A surface rich in glycine, serine and threonine offers a binder few large hydrophobic side chains to grip, and much of its hydrogen-bonding capacity lies in the backbone. That was the problem posed by this site, a patch of strands and loops on an LtfC/p132/Gp6 beta-sandwich domain-containing protein. All structures and binding effects described here were computed, and none was tested experimentally.

The target sequence, possibly one domain of the protein, was: MSVYVSNLIINTGATFSQSFDLLESDSTSPLNLGGFSVAAQFRKHAGSSSKTDFTTAITDAVNGKISISLTSTQTAAISKPGRYVYDVVIDNGSSVKTRVIEGSVLVREGVTR

The starting antibody Fv was: VH: QVQLVQSGAEVKKPGSSVKVSCKASGGSISDGAVSWVRQAPGQGLEWMGWILPAFRQTNYAQKFQGRVIITADESSNTAYMELNSLKSEDTAVYYCAKPDDPDGSGGMYYNPYYFEIWGQGTMVTVSS VL: DIVLTQTPLSLPVSLGDQASISCRSSQSLLLSSGNTLFHWYLQKPGQSPKLLIYKVSNRASGVPDRFSGSGSGTDFTLKISRVEAEDLGVYFCSQTDKNMRPTFGAGTKLELK

Modelled complex:
Amino acid sequence: MSVYVSNLIINTGATFSQSFDLLESDSTSPLNLGGFSVAAQFRKHAGSSSKTDFTTAITDAVNGKISISLTSTQTAAISKPGRYVYDVVIDNGSSVKTRVIEGSVLVREGVTR
Amino acid sequence: QVQLVQSGAEVKKPGSSVKVSCKASGGSISDGAVSWVRQAPGQGLEWMGWILPAFRQTNYAQKFQGRVIITADESSNTAYMELNSLKSEDTAVYYCAKPDDPDGSGGMYYNPYYFEIWGQGTMVTVSS
Amino acid sequence: DIVLTQTPLSLPVSLGDQASISCRSSQSLLLSSGNTLFHWYLQKPGQSPKLLIYKVSNRASGVPDRFSGSGSGTDFTLKISRVEAEDLGVYFCSQTDKNMRPTFGAGTKLELK
């Protein structure tokens, strides 16, 4: 399983949503996610104690589809604009965890209120 | 702990519709899937569908496709199940249910693998 | 779709008895991910169903250790080592398939002789 790099932009006060299609290693076949779980967070840097949790779901287990999101209330609550780092980790249902996505998050201030 | 409180019992005529509400407290309706399961008197459990509220994605049992609409309203922290074109066979207790996270995973969302949190049920009686 | 057949449909017991309930699936419940999403629920008279066992053998929170679940593939069993009055009711087996769609068995009524 290779880690996919994807950089995100989150606009405070706006709903954020991003979908990903997970594949088996060296394959175009979808990774079957039946019984798996997904977690995703962003932080100023990997060692920071402060974090924001994405809402995550497996949206189509057979086809390897996951989504991450934040509501407009959650994005409005992000205290500082700027650059953050994030990853997405799946658990196979037996505590075998795999980082499948990583990248940066650019948090931009919204103008409309 | 999340709790689910459903709207009160309803008596309906055939051909009409019913909309049952399921309000979350102690947590957000959007923290996991919301499933709807019904039970006719003296009968077993029958799954109707679920919604992933954070993603506005639904999945309906084939038997109810075209007659059921499941929605969620984050501002009121409430999910809804609407069943149209009611028949006497739709007389049942309707439950909403949610998964919970007994293992303390880092995500705020729980897929509908099993149902740990149940509403109290809403009796819907369809009679002429 | 996947049919679950429970036996027996009615199980008369005396308090203190050991009880065993079987559930057979029309097809294997082993997902390609390695997970088996098979569960047991108890519904007491006039109450909502309550999760007892999830993923074959894991007791839900607050469930006494006199309840145990086992099985694999197509054959699953719930055992109660020493029946108490609070255990009386209808037991449903359940599975969740690869598309996250559940089905239920018809139920087993555990009742006093």

Binder residues are marked HC (heavy chain) or LC (light chain), and numbering is sequential along each chain. At the start, the HC faced the target strands around Thr56 to Thr59 and Ser67 to Ser69, and also reached target Gly35 and Phe36. The LC met mainly the target loops around Gly34 and Asn92. Each mutant carried one change and was compared with the running best, initially the starting design.

Summary for LC Lys98 to Phe: a large predicted setback. This CDR-L3 position packed against target Val62 with either side chain, while HC Leu52 lost its contact with target Thr59. An aromatic ring beside a valine is chemically reasonable, and the contacts did not explain so large a drop.

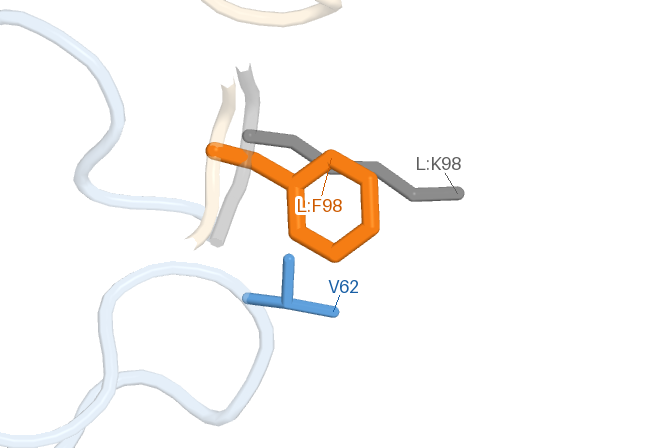
LC Lys98 to Phe near target Val62, with the old side chain in gray, the new one in orange and the target in blue. In every panel, a dashed line is a polar contact in that particular model; a bond that most other predictions lack is treated as absent in the text.

The model said that LC Lys55 to Ile greatly weakened the interface. The CDR-L2 lysine had hydrogen-bonded to the backbone of target Gly93, whereas isoleucine, shorter and without a side-chain donor, made no lasting contact. LC Asn35 also traded its bonds to target Gly34 and Asn92 for one to Gly35, suggesting that the lysine helped position the neighboring contacts.

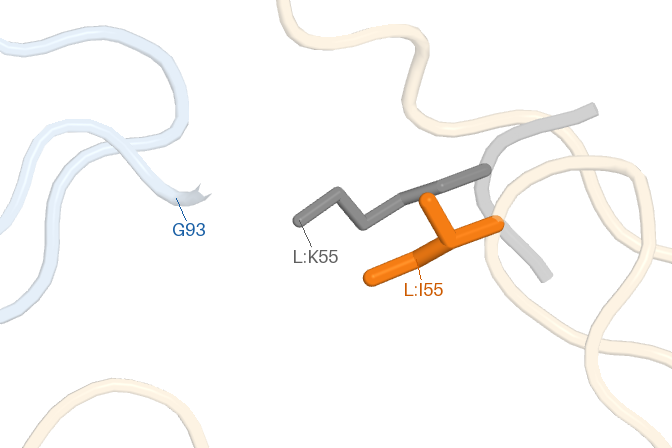
LC Lys55 to Ile, shown with target Gly93.

Under HC Tyr113 to Leu, predicted affinity fell steeply. The CDR-H3 tyrosine had packed against target Gly35 and Phe36 and hydrogen-bonded to the backbone of both. The mutant could not be placed reliably on the target. Leucine kept some hydrophobic bulk but lacked the ring and hydroxyl, either of which may have been needed.

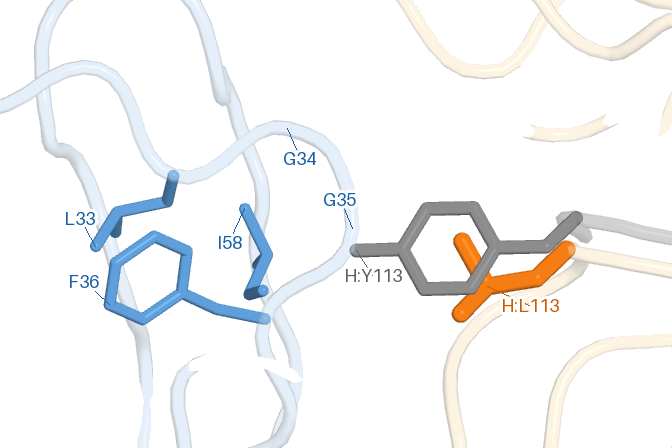
HC Tyr113 to Leu, shown with target Leu33 through Phe36 and Ile58.

LC Asn35 to Tyr was a major setback in the predictions. In CDR-L1, the asparagine had rested on target Gly35 and linked two target loops through bonds to the backbones of Gly34 and Asn92. With tyrosine, the binding arrangement became uncertain. A long aromatic side chain probably could not reproduce the compact amide's bridge.

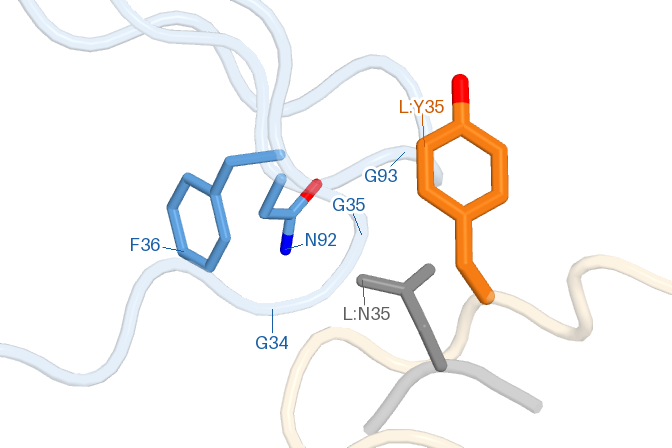
LC Asn35 to Tyr, shown with target Gly34, Gly35, Phe36, Asn92 and Gly93.

According to the model, LC Lys98 to Asn strengthened the interface, and this mutant became the running best. Asparagine kept the packing on target Val62. HC Leu52 again lost target Thr59, so that loss could not by itself account for the phenylalanine result. A small, neutral, polar side chain may have suited this position better than a long cation or a ring, although the contacts did not show why.

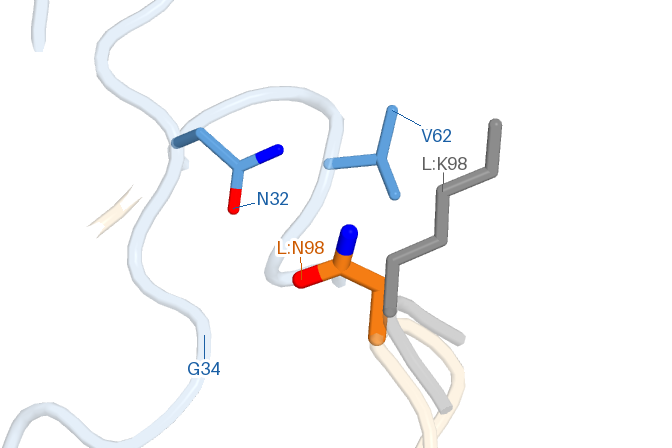
LC Lys98 to Asn, shown with target Asn32, Gly34 and Val62.

With LC Ser33 to Trp, expected affinity moved far below that of the running best. The CDR-L1 serine had bonded to the backbone of target Gly34 and packed on Gly34 and Phe36. Tryptophan packed on target Phe36 and Asn92 but gave up the bond, and neighboring LC Ser32 lost its own bond to target Asn32. HC Leu52 gained contact with target Ala57, yet the new packing apparently could not replace the close polar fit.

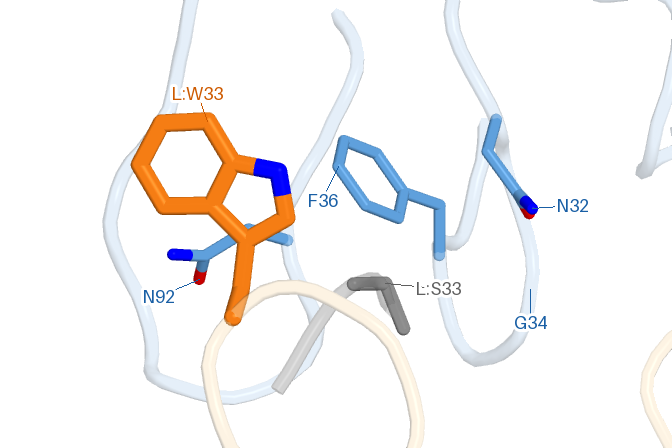
LC Ser33 to Trp, shown with target Asn32, Gly34, Phe36 and Asn92.

Summary for HC Gly107 to Lys: a predicted improvement, carried forward alongside LC Asn98 as the running best. The CDR-H3 glycine had formed a backbone-to-backbone hydrogen bond with target Val38. Lysine lost it and only grazed target Asp91. Attraction between the opposite charges was a plausible benefit, but so faint a contact did not establish a salt bridge.

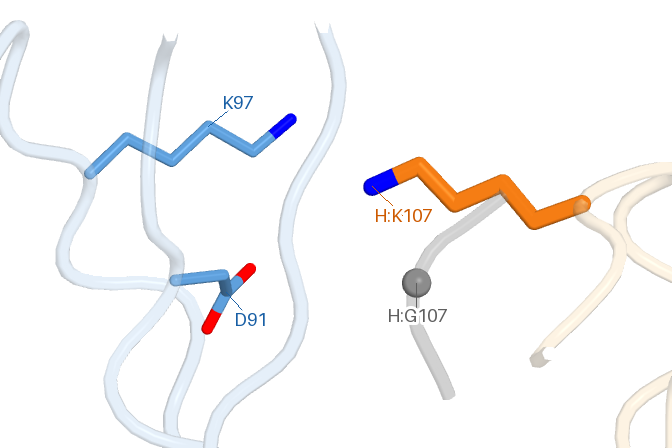
HC Gly107 to Lys near target Asp91 and Lys97, with the old binder laid onto the new pose.

The model indicated that HC Lys107 to Asp weakened the interface. The change put a negative charge close to target Asp91, where the lysine had offered a positive one. On target Ala57, packing by HC Tyr110 gave way to packing by HC Leu52. The order of lysine over aspartate fitted an electrostatic explanation, and the lysine stayed.

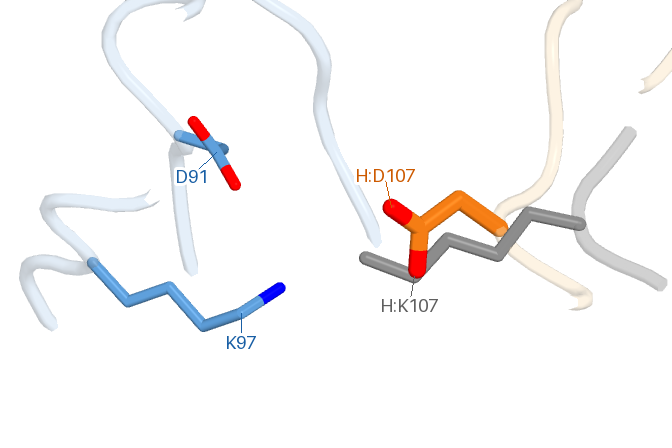
HC Lys107 to Asp, shown with target Asp91 and Lys97.

Under HC Tyr113 to Gly, computed affinity dropped sharply. In the running best, the tyrosine lay against target Gly35 and bonded to the backbones of Gly35 and Phe36. Removing the side chain left no dependable model of the complex. As with leucine, this suggested that the tyrosine helped fix the whole binder on the site.

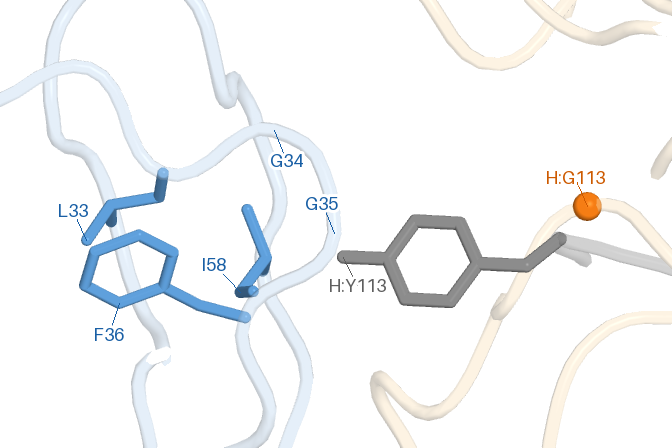
HC Tyr113 to Gly, laid onto the earlier design's pose, with target Leu33 through Phe36 and Ile58.

LC Asn35 to Pro came out as a predicted setback. Proline packed on target Gly35 and Gly93 but could not make the asparagine's bonds to Gly34 and Asn92. LC Ser32 also lost its bond to target Asn32, and LC Ser33 lost both its bond and its packing at target Gly34. The constrained backbone may have reshaped CDR-L1, while proline's compactness may explain why it cost less than tyrosine.

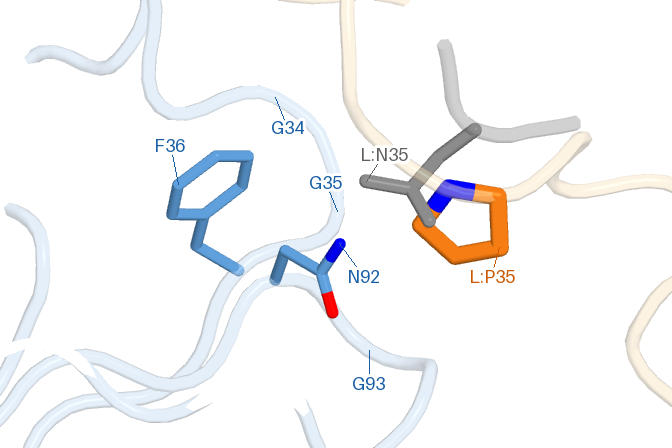
LC Asn35 to Pro, shown with target Gly34, Gly35, Phe36, Asn92 and Gly93.

In the model, HC Tyr113 to Lys severely weakened the interface. The tyrosine's packing on target Gly35 and its bonds to Gly35 and Phe36 gave way to an unresolved binding position. Lysine can donate hydrogen bonds, but a flexible, charged chain was apparently no substitute for a hydroxyl held on a rigid ring.

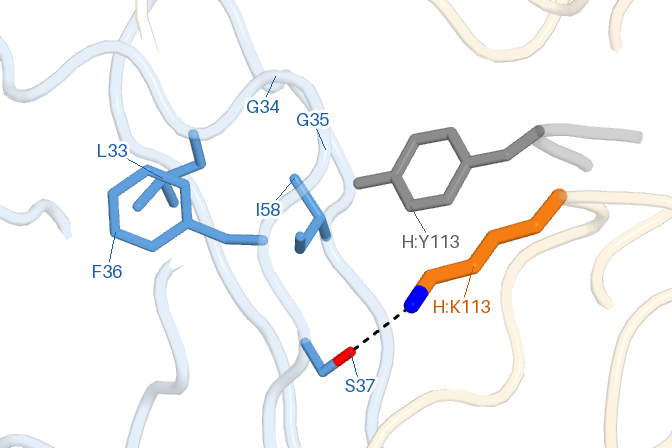
HC Tyr113 to Lys, shown with target Leu33 through Ser37 and Ile58.

Under HC Tyr113 to Arg, affinity was predicted to move steeply downward. Arginine only brushed target Gly35 and made neither of the tyrosine's backbone bonds, despite its flat, donor-rich tip. LC Ser33 stopped packing on target Gly34, while LC Asn35 stopped packing on target Gly35 and shifted a bond from Gly34 to Gly35. The tyrosine therefore seemed to support the LC's fit on the same loop.

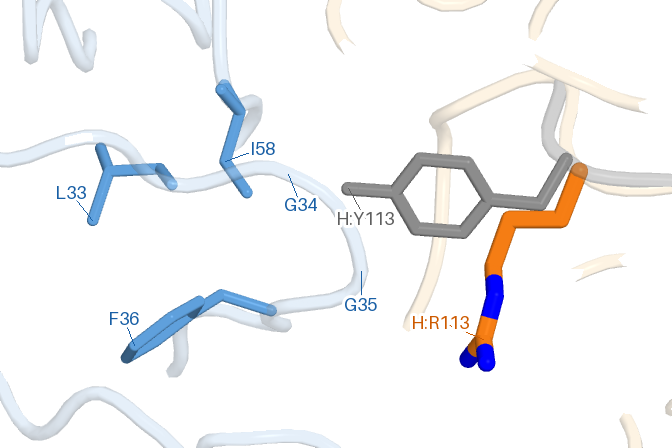
HC Tyr113 to Arg, shown with target Leu33 through Phe36 and Ile58.

Summary for HC Ala54 to Leu: a large computed setback. The CDR-H2 alanine had only skimmed target Thr55 and Ser69. Leucine packed on Thr55, but adjacent HC Phe55 lost contact with target Thr55, Thr56 and Ile68. The alanine's value probably lay in leaving room for that ring to settle across the strands.

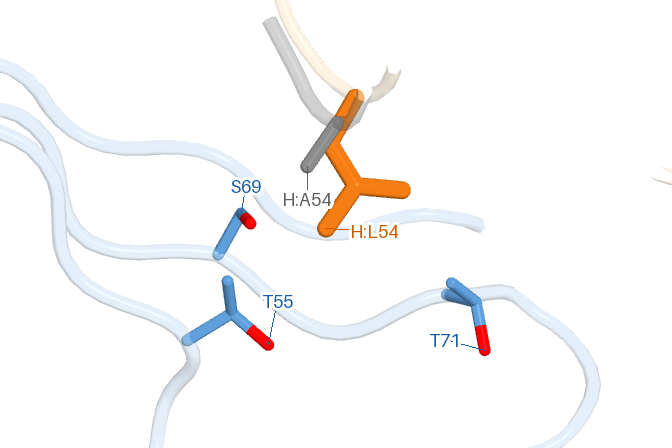
HC Ala54 to Leu, shown with target Thr55, Ser69 and Thr71.

The model said that HC Asn111 to Tyr left the interface much weaker. The CDR-H3 asparagine had packed on target Ile58 and bonded to its backbone. Tyrosine packed on target Ser37, Ala57 and Ile58 and bonded to Thr56 and the backbone of Val38. However, the Ile58 bond disappeared, as did the packing of HC Tyr110 on target Ala57. Those losses may have outweighed the gains, though the contacts alone would not have suggested so large a penalty.

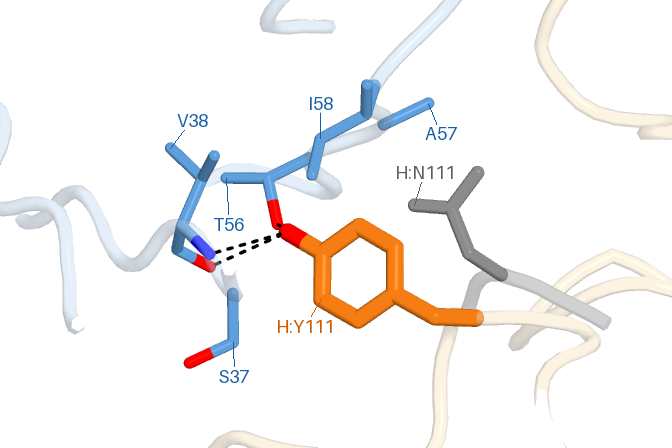
HC Asn111 to Tyr, shown with target Ser37, Val38, Thr56, Ala57 and Ile58.

With HC Tyr113 to Val, modeled affinity fell a long way. Short and nonpolar, valine kept no consistent hold on the target in place of the tyrosine's contacts with Gly35 and Phe36. HC Tyr110 also came away from target Thr55 and Ala57, and LC Met100 from target Ile58. The disturbance reached the strands, again consistent with an anchoring role for the tyrosine.

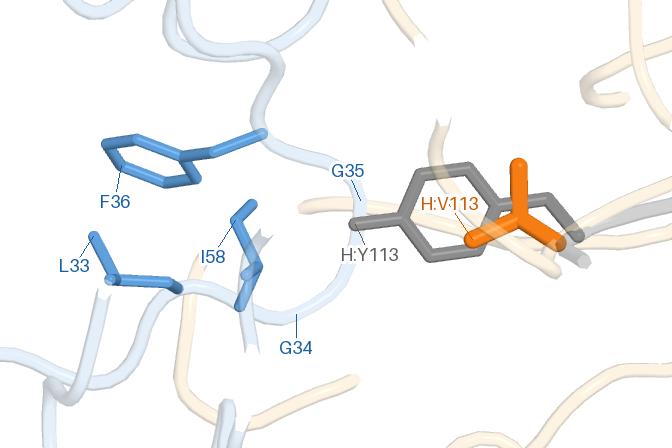
HC Tyr113 to Val, shown with target Leu33 through Phe36 and Ile58.

For HC Gln57 to Asp, the prediction was a setback. The CDR-H2 glutamine had packed on target Thr59 and bonded to its backbone, whereas aspartate made only glancing contact. Being shorter and lacking the amide's donor group, it probably could neither reach nor pair with that backbone in the same way.

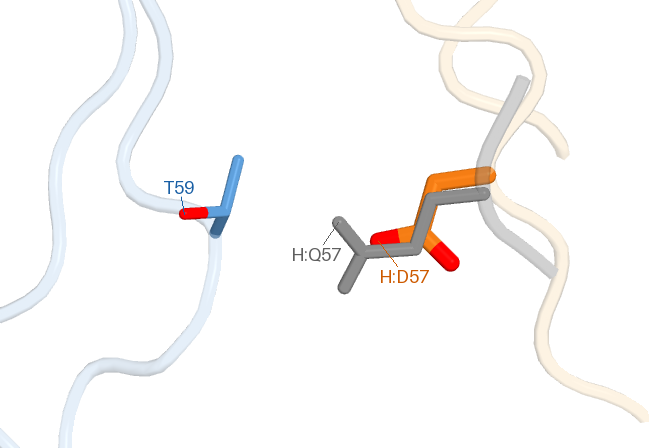
HC Gln57 to Asp, shown with target Thr59.

According to the model, LC Asn35 to His greatly weakened the interface. Histidine kept the bond to the backbone of target Asn92 but lost the one to Gly34, and its packing moved from Gly35 to Gly93. Like tyrosine and proline, it did not reproduce the bridge between the loops. Since proline kept neither bond yet cost less, the bulk of an aromatic ring may have added to the penalty.

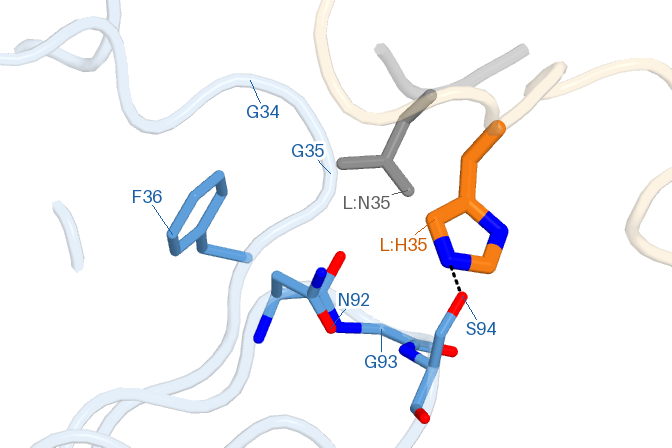
LC Asn35 to His, shown with target Gly34 through Phe36 and Asn92 through Ser94.

The best design overall combined LC Lys98 to Asn with HC Gly107 to Lys. It was predicted to bind far better than the start, with a confidently modeled interface.

Its sequence was: VH: QVQLVQSGAEVKKPGSSVKVSCKASGGSISDGAVSWVRQAPGQGLEWMGWILPAFRQTNYAQKFQGRVIITADESSNTAYMELNSLKSEDTAVYYCAKPDDPDGSGKMYYNPYYFEIWGQGTMVTVSS VL: DIVLTQTPLSLPVSLGDQASISCRSSQSLLLSSGNTLFHWYLQKPGQSPKLLIYKVSNRASGVPDRFSGSGSGTDFTLKISRVEAEDLGVYFCSQTDNNMRPTFGAGTKLELK

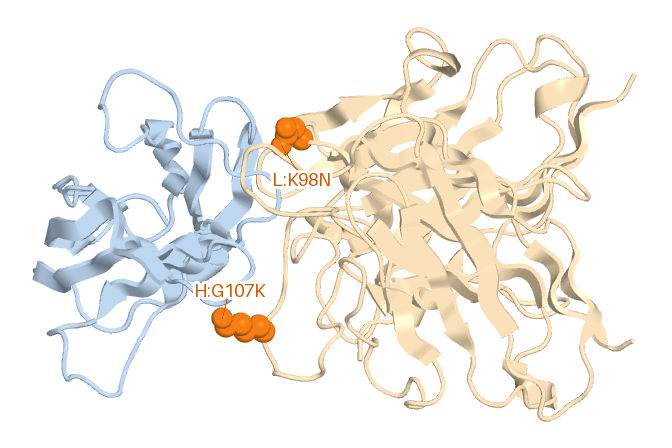
The whole final complex, with the target in pale blue, the binder in pale orange and the side chains that differ from the start as orange spheres.

The predictions favored a binder whose polar side chains precisely met this target's backbone. On the loops, that meant tyrosine at HC 113 for target Gly35 and Phe36, a compact amide at LC 35 bridging Gly34 and Asn92, a small hydroxyl at LC 33 for Gly34, and a long donor at LC 55 for Gly93. On the strands, it meant amides at HC 111 and HC 57 for target Ile58 and Thr59, with a small residue at HC 54 leaving room for the broad packing of HC Phe55, which was itself never varied.

The predicted gains came at positions with less tightly defined side-chain contacts: a small polar residue at LC 98 beside target Val62, and a positive charge at HC 107 near target Asp91. The predictions argued against an acid at HC 107 or HC 57, against added bulk at LC 33, LC 35, LC 98, HC 54 or HC 111, and against trading a side chain's hydrogen bond to the target backbone for more packing.